# Editing a nanobody against a bacterial ABM domain-containing protein

Target, an ABM domain-containing protein: MPSAVEITTFRLTPGLTLDAFIAANADIDPWLQTQPGFISRHICLREDGVVVDMLLWDSVEAGHRAANGVTTEMAASPVHAAIDQSTVTWTIAEARHVVIRR

Starting nanobody, numbered sequentially along its chain: EVQLVESGGGLVQPGRSLTLSCAASGFTGDIGWMGWYRQAPGKQRELVAAISDARKLYIDSVRGRFTISRDNAKNSIYLQMNSLRPEDTALYYCARGQFGDNPFSGKYYWGQGTQVTVSS

Backbone model:
């Protein structure tokens, strides 16, 4: 049962498509599968061109630990070069109400 | 002292090739990713290619024409640019990322740039 929602929004560098960015996550996805508390990841594109990267975690603490790991353990990933860092917004919050389809 | 030094730019005719080089020095800790960006007059700086270990990332407009490579012993990266077009004309910068205390507020180190001009 998810207890935390992590949301990151950003723009990609000009000229890079969302599909190319998703393919570049070939090193991140298996690393996420090993992270304690990881539940799911959804990468979306808003109509205004902003990427929304949403993750669900067992706890806020698990999300914080993994976020630190993405800039340490996965610091070498080329996906970091694809993000316009000046546009990044990051938040994680406890889920206080959850409804899951029966 | 942290430095990134680019070289290899020049004036070439369309269809020709150039190789850019970037030597990095003064960095401590693990080498993360490094990459090439370019900025044409009146445009935003854009990624061209990035590399870490053996993984490479290219923007669509250069895929199949440009090749990024890395020599870890020399702490250097290279950009082989084949089949050059006028739209590749830009100031090309070498870059390396470094992350701060916030995992999503990284700092980039930049070289001074090397000019590539593709013109008849």
């Amino acid at each position: 049962m998810p207890s935390a929602v992590e949301i990151t929004t950003f723009r990609l560098t000009p000229g890079l498509t969302l599909d190319a960015f998703i393919a570049a996550n070939a090193d991140i996805d298996p690393w996420l599968q090993t992270q304690p508390g990881f539940i799911s990841r959804h990468i979306c594109l808003r109509e205004d061109g902003v990427v929304v990267d949403m993750l669900l975690w067992d706890s806020v603490e698990a999300g914080h630990r993994a976020a630190n790991g993405v800039t340490t353990e996965m610091a070498a990933s080329p996906v970091h070069a694809a993000i316009d860092q000046s546009t990044v917004t990051w938040t994680i919050a406890e889920a206080r109400h959850v409804v899951i389809r029966r | 002292e942290v430095q990134l030094v680019e070289s290899g730019g020049g004036l070439v005719q369309p269809g020709r090739s150039l190789t850019l080089s970037c030597a990095a020095s003064g960095f401590t800790g693990d080498i993360g990713w490094m990459g090439w960006y370019r900025q044409a007059p009146g445009k935003q700086r854009e990624l061209v290619a990035a590399i870490s270990d053996a993984r490479k990332l290219y923007i669509d407009s250069v895929r199949g024409r440009f090749t990024i490579s890395r020599d870890n012993a020399k702490n250097s990266i290279y950009l082989q640019m084949n089949s050059l077009r006028p739209e590749d004309t830009a100031l090309y910068y070498c870059a390396r990322g470094q992350f701060g205390d916030n995992p999503f507020s990284g700092k980039y180190y930049w070289g001074q740039g090397t000019q590539v001009t593709v013109s008849s």

All structures and outcomes here are computed predictions, plausible but not confirmed by measurement.

## Aromatic side chains and their neighbours in the binding loops

Round 1. What happens when the starting binder, the first reference, takes Trp33 to Tyr in CDR1, Arg55 to Phe in CDR2 and Ser105 to Leu in CDR3?

Result: The variant ranks lower. In the reference, Trp33 rests against target His80 and Ala81, Arg55 forms a salt bridge with target Asp27, and Ser105 grazes target Gln85. The variant cannot be placed reliably, and no single edit can be blamed.

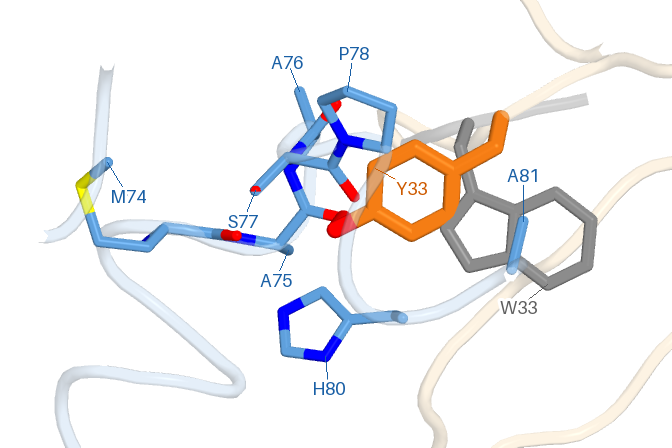
Trp33 to Tyr, with the old side chain in gray, the new one in orange and target residues, including His80 and Ala81, in blue. These views use one predicted model apiece and draw its polar contacts as dashes; some don't hold up in repeat predictions, and the text doesn't count them.

Round 2. How does CDR3 respond to Phe99 to Trp, Ser105 to Tyr and Gly106 to Asp?

Result: The rank is about the same, and the reference stays. Trp99 meets target Thr71, Ala75 and His80, as Phe did. Tyr105 lies against target Gln85 and hydrogen-bonds to it through its own backbone, while Asp106 finds no lasting partner. Elsewhere, binder Trp33 gains hydrogen bonds to the target backbone as binder Tyr37 and Ser52 lose theirs, so gains and losses may cancel.

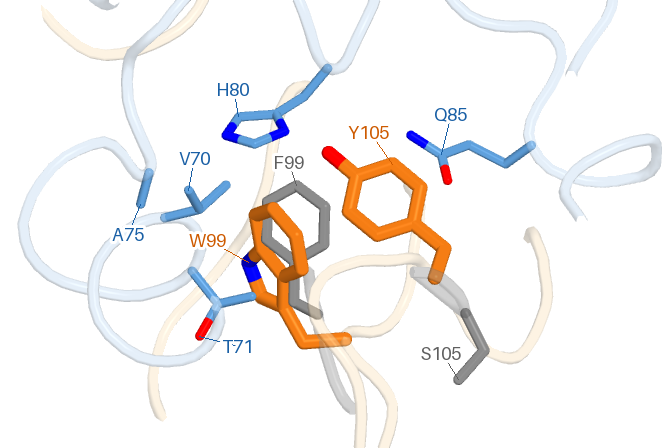
Phe99 to Trp and Ser105 to Tyr, with target Thr71, Ala75, His80 and Gln85.

Round 3. What does Phe99 to Thr do on its own?

Result: Predicted affinity falls. The Phe ring spans target Thr71, Ala75 and His80, a reach that the short, polar Thr probably cannot match. This is an inference, since the variant has no dependable bound structure.

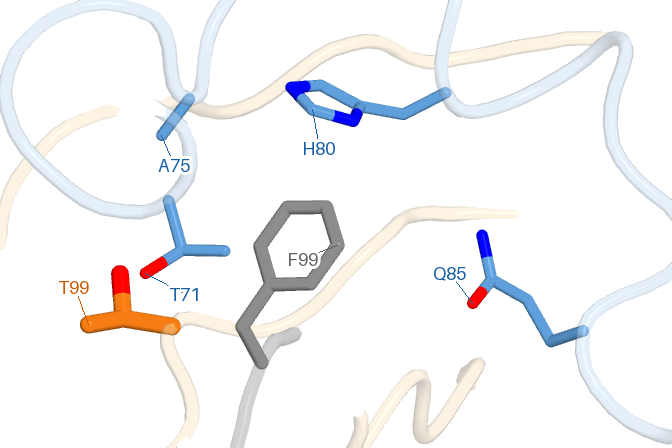
Phe99 to Thr, laid onto the earlier design's pose, with target Thr71, Ala75 and His80.

Round 4. How does Trp33 to Tyr fare as a single edit?

Result: It comes out behind in the prediction. Its placement is uncertain, but Tyr has a smaller ring system than Trp and a polar tip, so it may cover target His80 and Ala81 less well. Being aromatic does not appear to be enough here.

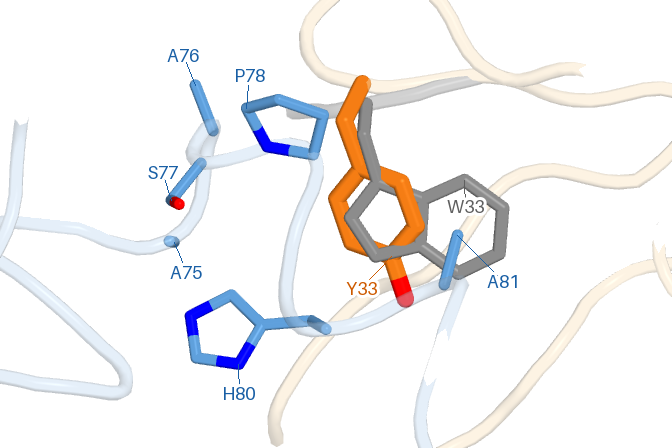
Trp33 to Tyr beside target Pro78, His80 and Ala81.

Round 5. What follows from Ile59 to Trp in CDR2, with Phe104 to Tyr and Gly106 to Asn in CDR3?

Result: This design is inferior by the score. Beforehand, Ile59 touches target loop residue Gly15, Phe104 sits against target Thr8, Val88 and Trp90, and Gly106 brushes target Gln85. Added bulk or polarity could disturb these sites, but the modelled complex is too uncertain to say which.

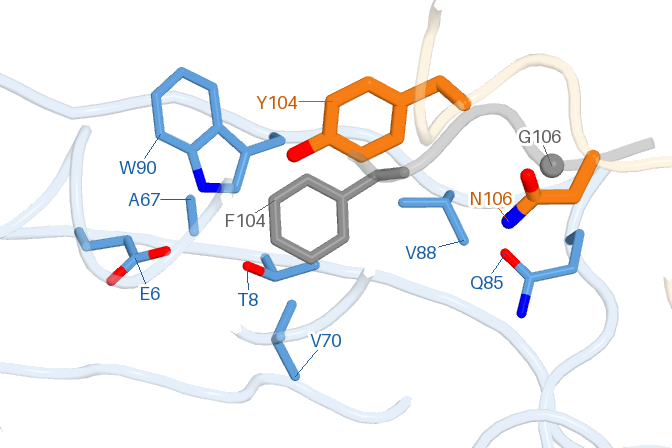
Phe104 to Tyr and Gly106 to Asn, with target Thr8, Gln85, Val88 and Trp90.

## CDR2 near target Pro78, CDR3 near target Gln85

Round 6. What is the effect of Arg55 to Asn?

Result: The variant is expected to be a weaker binder. Arg55 hydrogen-bonds to the backbone of target Ala24, pairs with Asp27 and leans on Pro78. Asn yields no trustworthy pose. Being shorter and neutral, it cannot form the salt bridge and probably offers these helical residues less packing surface.

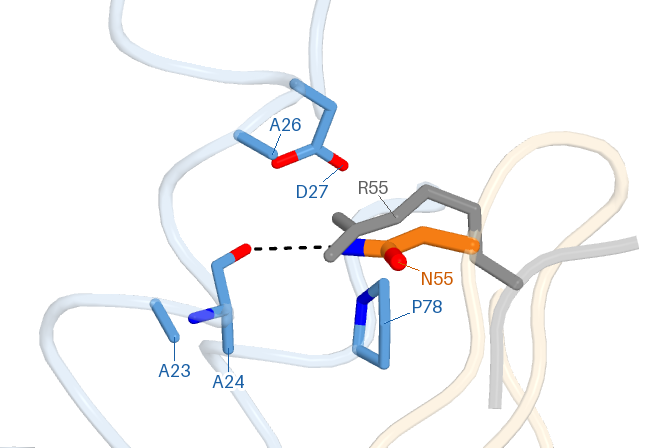
Arg55 to Asn, with target Ala24, Asp27 and Pro78.

Round 7. Where does Ser52 to Gly, in CDR2, leave the design?

Result: It ranks higher and becomes the reference. Ser52 touches target Ala76 and hydrogen-bonds to its backbone, whereas Gly52 only skims Ala76 and Pro78. Binder Ala50 now packs against target Pro78. Removing the side chain may let CDR2 settle against the proline ring, repaying the lost bond.

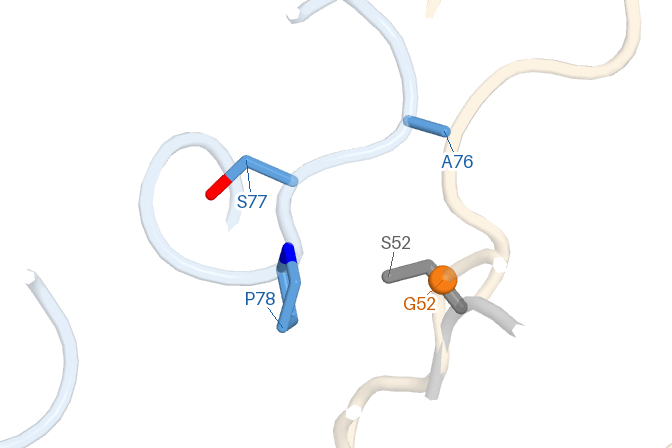
Ser52 to Gly next to target Ala76, Ser77 and Pro78.

Round 8. With Gly52 carried forward, what does Gly106 to Lys do?

Result: Predicted affinity falls. Where Gly hardly reaches target Gln85, Lys packs against it and forms a hydrogen bond. However, binder Pro103 loses target Ala67, and binder Phe104 loses target Thr8. In this setting, the new bond seems to come at the expense of neighbouring CDR3 packing.

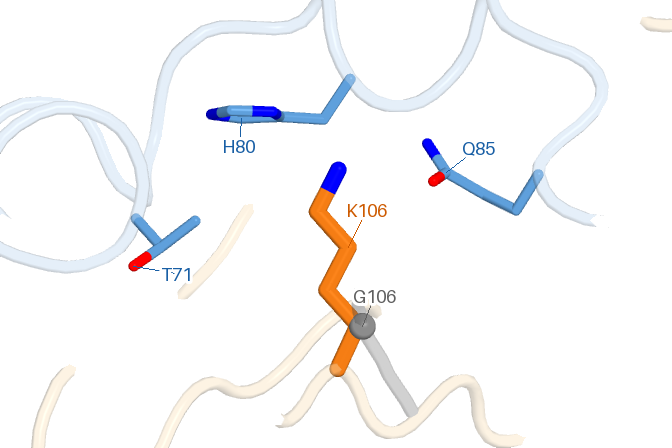
Gly106 to Lys, with target Thr71, His80 and Gln85.

Round 9. How do Gly52 to Ser and Arg55 to Gly combine with Pro103 to Ile in CDR3?

Result: The design ranks far lower. The edits undo round 7, remove the arginine's reach to target Ala23, Ala24, Ala26, Asp27 and Pro78, and replace a rigid proline that touches target Ala67. Each could contribute, and there is no reliable structure to distinguish them.

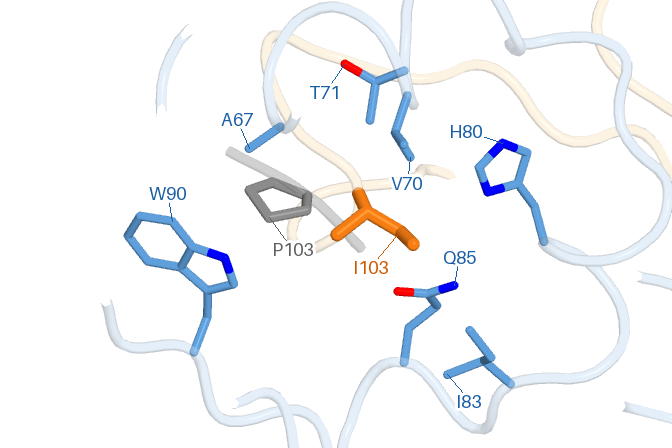
Pro103 to Ile, with target Ala67, Val70 and Thr71.

## The binding loops against the target's helices

Round 10. What does Trp33 to Tyr do in the Gly52 reference?

Result: It comes out far behind in the prediction. As in round 4, no clear binding arrangement emerges. The same edit has now cost rank alone in two backgrounds, suggesting that the Trp ring against target His80 and Ala81 is an anchor.

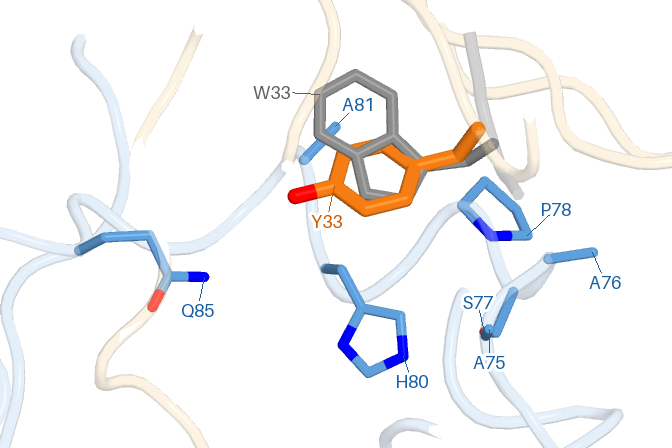
Trp33 to Tyr among target Ala76, Pro78, His80 and Ala81.

Round 11. What comes of Ala50 to Gly and Tyr58 to Gln in CDR2, together with Phe99 to Trp?

Result: The variant is far inferior by the score. Gly50 lacks the methyl group that meets target Pro78, Gln58 loses a faint contact with target Leu16, and Trp99 keeps target Thr71 and His80 but not Ala75. Binder Leu57 does pick up target Leu16. Lost packing on Pro78 is a plausible cause, though it is not isolated.

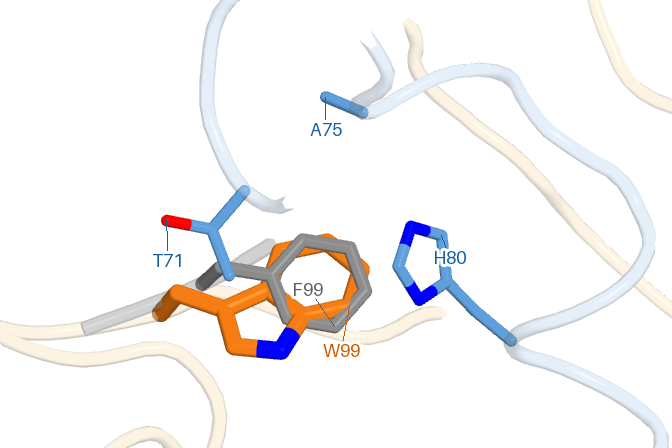
Phe99 to Trp, with target Thr71, Ala75 and His80.

Round 12. How does Arg55 to Leu compare with the reference?

Result: The two are roughly level, so the edit is not kept. Leu gives up hydrogen bonds to the backbone of target Ala23 and Ala24 but packs against Ala24, Ala26, Asp27 and Pro78. Binder Leu57 gains target Leu16 and Ala20. In the binder's framework, Tyr37 loses its bond to target Ala81, and Gln44 and Glu46 leave target Pro14. Nonpolar packing apparently can stand in for arginine's charge and hydrogen bonds.

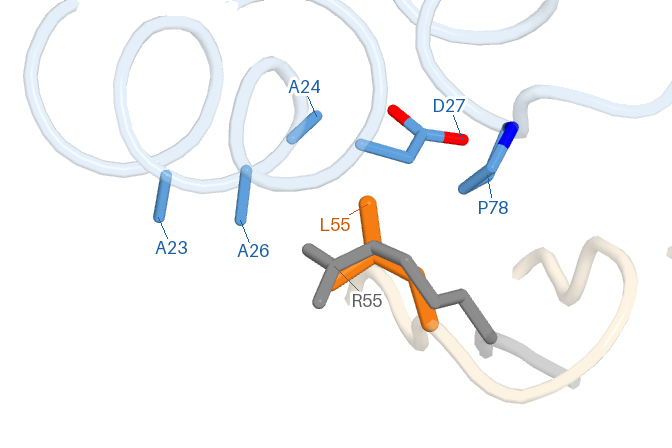
Arg55 to Leu, with target Ala24, Ala26, Asp27 and Pro78.

Round 13. What happens with Gly29 to Phe in CDR1, Arg55 to Leu and Gly106 to Lys together?

Result: Predicted affinity rises sharply, and all three edits join Gly52 in the new reference. Leu55 packs as in round 12, with the same framework losses, and binder Leu57 gains target Leu16, Ala20 and Ala81. Lys106 again hydrogen-bonds to target Gln85, but now also to the backbone of His80 and Ile83, whose carbonyl oxygens would suit its charged amine. Phe29 only brushes target Ala76, where Gly made no steady contact.

Alone, Leu55 is neutral and Lys106 unfavorable, so the gain seems to depend on the combination or on Phe29. That edit is not tested separately, and its slight contact explains little.

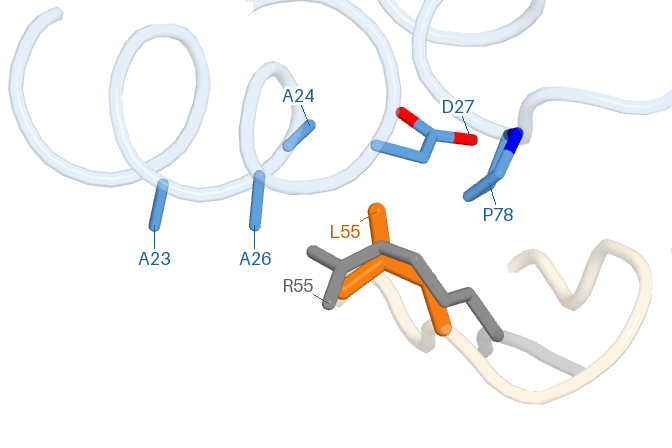
Arg55 to Leu beside target Ala23, Ala24, Ala26, Asp27 and Pro78.

## Around target His80 and Leu16

Round 14. What does Phe99 to Trp do alone in this reference?

Result: The prediction is essentially unchanged, and Phe stays. Both rings contact target Thr71 and His80, and Trp also reaches Gln85. Meanwhile, binder Lys106 loses its hydrogen bond to target Gln85, and binder Pro103 leaves target Thr71. The larger ring appears to gain about as much as its neighbours give up.

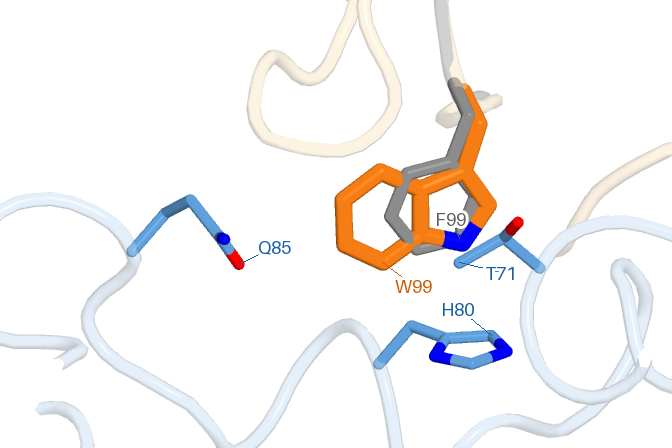
Phe99 to Trp, with target Thr71, His80 and Gln85.

Round 15. How does the binder fare with Leu55 to Phe, Ile59 to Gln and Phe99 to Tyr?

Result: It is expected to be a much weaker binder. Phe55 loses target Ala24, Gln59 scarcely reaches target Gly15 and Leu16, where Ile packs, and binder Leu57 loses target Ala20, Ala81 and Ala82. Tyr99 adds a hydrogen bond to target His80, and the framework contacts with target Pro14 and Ala81 return. These gains apparently cannot offset the thinner nonpolar packing along CDR2.

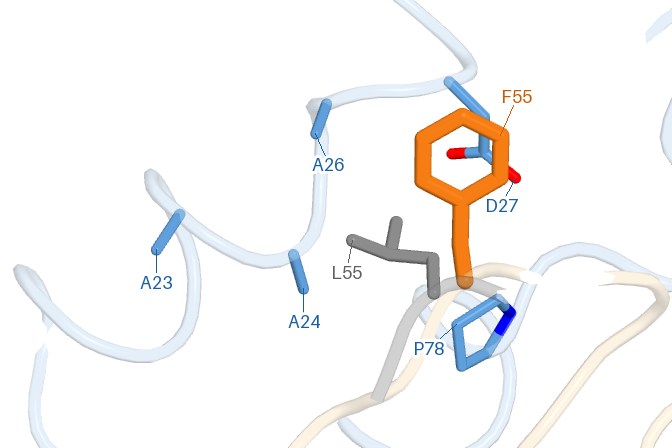
Leu55 to Phe, with target Ala24, Ala26, Asp27 and Pro78.

Round 16. What is the effect of Phe99 to His?

Result: The design ranks lower. His keeps contact with target Thr71 and His80 and adds a hydrogen bond to the latter, while binder Leu47 gains target Thr13. But binder Leu57 loses target Ala81, binder Pro103 loses target Thr71, and the backbone of binder Phe104 no longer bonds to target Gln85. A smaller, more polar ring may support the surrounding interface less well.

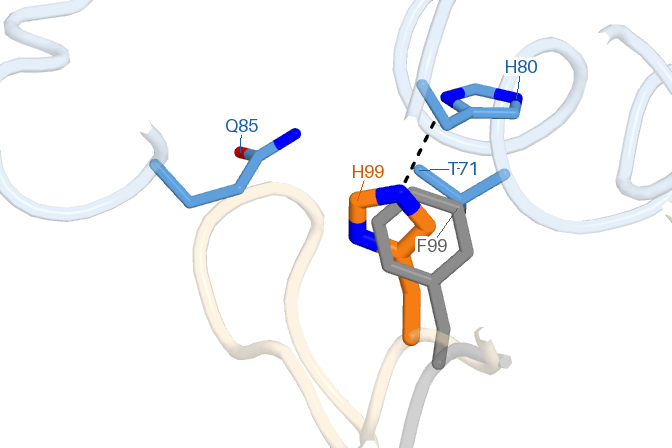
Phe99 to His near target Thr71, His80 and Gln85.

Round 17. What follows from Leu57 to Val in CDR2, with Phe99 to Asn and Phe104 to Tyr?

Result: Predicted affinity falls steeply. The shorter Val57 gains target Ala24 but loses Ala20, Ala81 and Ala82. Asn99 bonds to the backbone of target Thr71 but leaves His80, and Tyr104 holds neither target Gln85 nor Trp90. Binder Lys106 also loses its hydrogen bonds to the target. With both loops affected, the cost cannot be assigned to one edit.

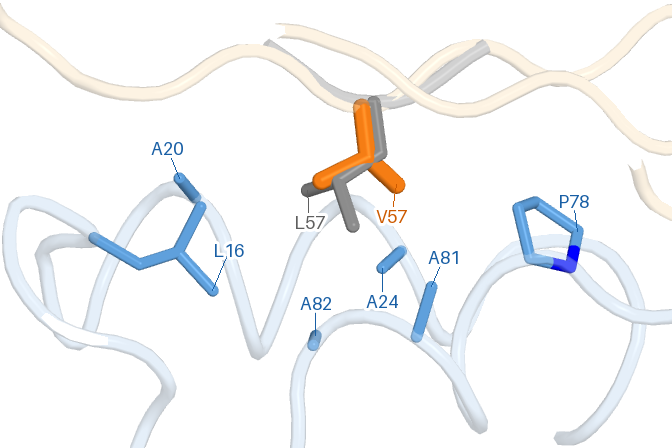
Leu57 to Val, with target Leu16, Ala20, Pro78, Ala81 and Ala82.

Round 18. What do Asp30 to Ser in CDR1, Trp33 to Tyr and Gly52 to Pro do together?

Result: The variant ranks far lower. In the reference, Asp30 and Gly52 lie at the fringe of target Ala76, while Trp33 covers target His80 and Ala81. The new contacts cannot be modelled with confidence. Tyr33 is a likely contributor, given rounds 4 and 10, and proline may also restrict a backbone that glycine leaves flexible.

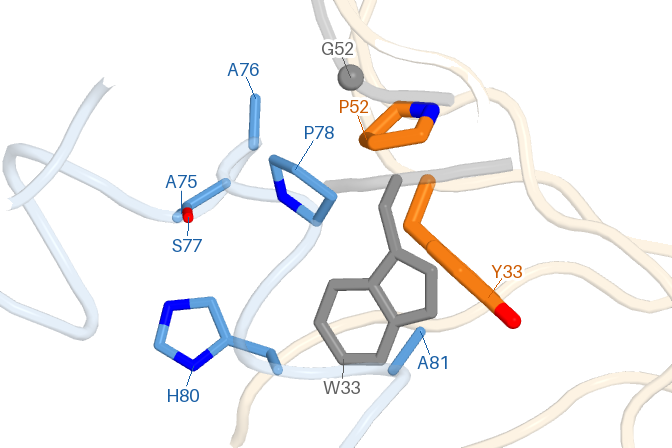
Trp33 to Tyr and Gly52 to Pro, with target Ala76, Pro78, His80 and Ala81.

Round 19. How does Leu57 to Met compare?

Result: It comes out about even, and Leu stays. Met keeps target Leu16, Pro78, Ala81 and Ala82 and trades Ala20 for Ala24, while binder Leu47 gains target Thr13. A flexible nonpolar side chain of similar size seems to fill this hydrophobic patch equally well.

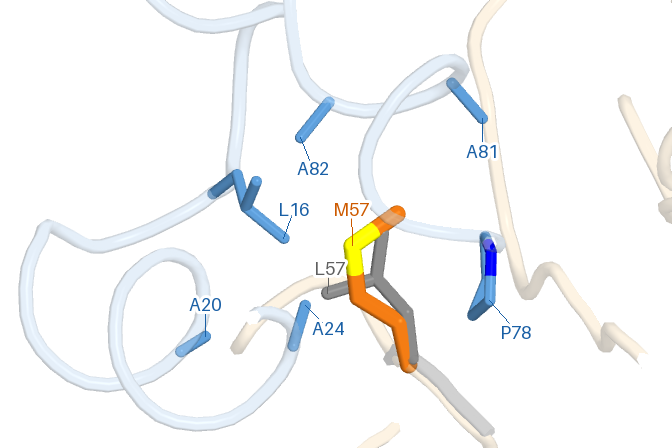
Leu57 to Met among target Leu16, Ala20, Ala24, Pro78, Ala81 and Ala82.

## The whole interface

The best design is that of round 13, carrying Gly29 to Phe, Ser52 to Gly, Arg55 to Leu and Gly106 to Lys. It is far superior to the start by the score, and its interface is predicted with confidence.

Final nanobody: EVQLVESGGGLVQPGRSLTLSCAASGFTFDIGWMGWYRQAPGKQRELVAAIGDALKLYIDSVRGRFTISRDNAKNSIYLQMNSLRPEDTALYYCARGQFGDNPFSKKYYWGQGTQVTVSS

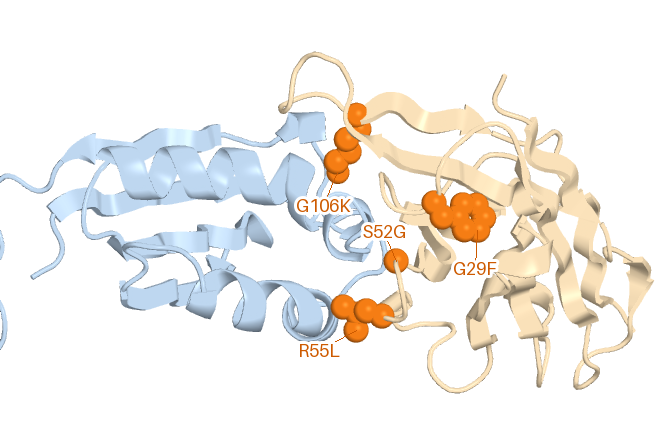
The final complex, with the target in pale blue, the binder in pale orange and side chains that differ from the start as orange spheres.

The predictions favor large aromatic side chains around target His80. That means Trp at binder position 33 and Phe or Trp at 99, with Phe104 retained against target Trp90.

Along CDR2, they favor aliphatic packing against the target's alanine-rich helices and the loop at Gly15 and Leu16. The binder supplies it with Ala50, Leu55, Leu or Met at 57, and Ile59, with Gly preferred to Ser at 52. Arg ranks level with Leu at 55 when that is the only difference. Lys106, bonded to target His80, Ile83 and Gln85, is favored only in the company of binder Phe29 and Leu55.

The predictions disfavor Tyr at binder position 33, Asn at 55, and Thr or His at 99. Tyr104 is also suspect, though it appears only alongside other edits. On this surface, they generally disfavor gaining a hydrogen bond at the price of nearby nonpolar packing.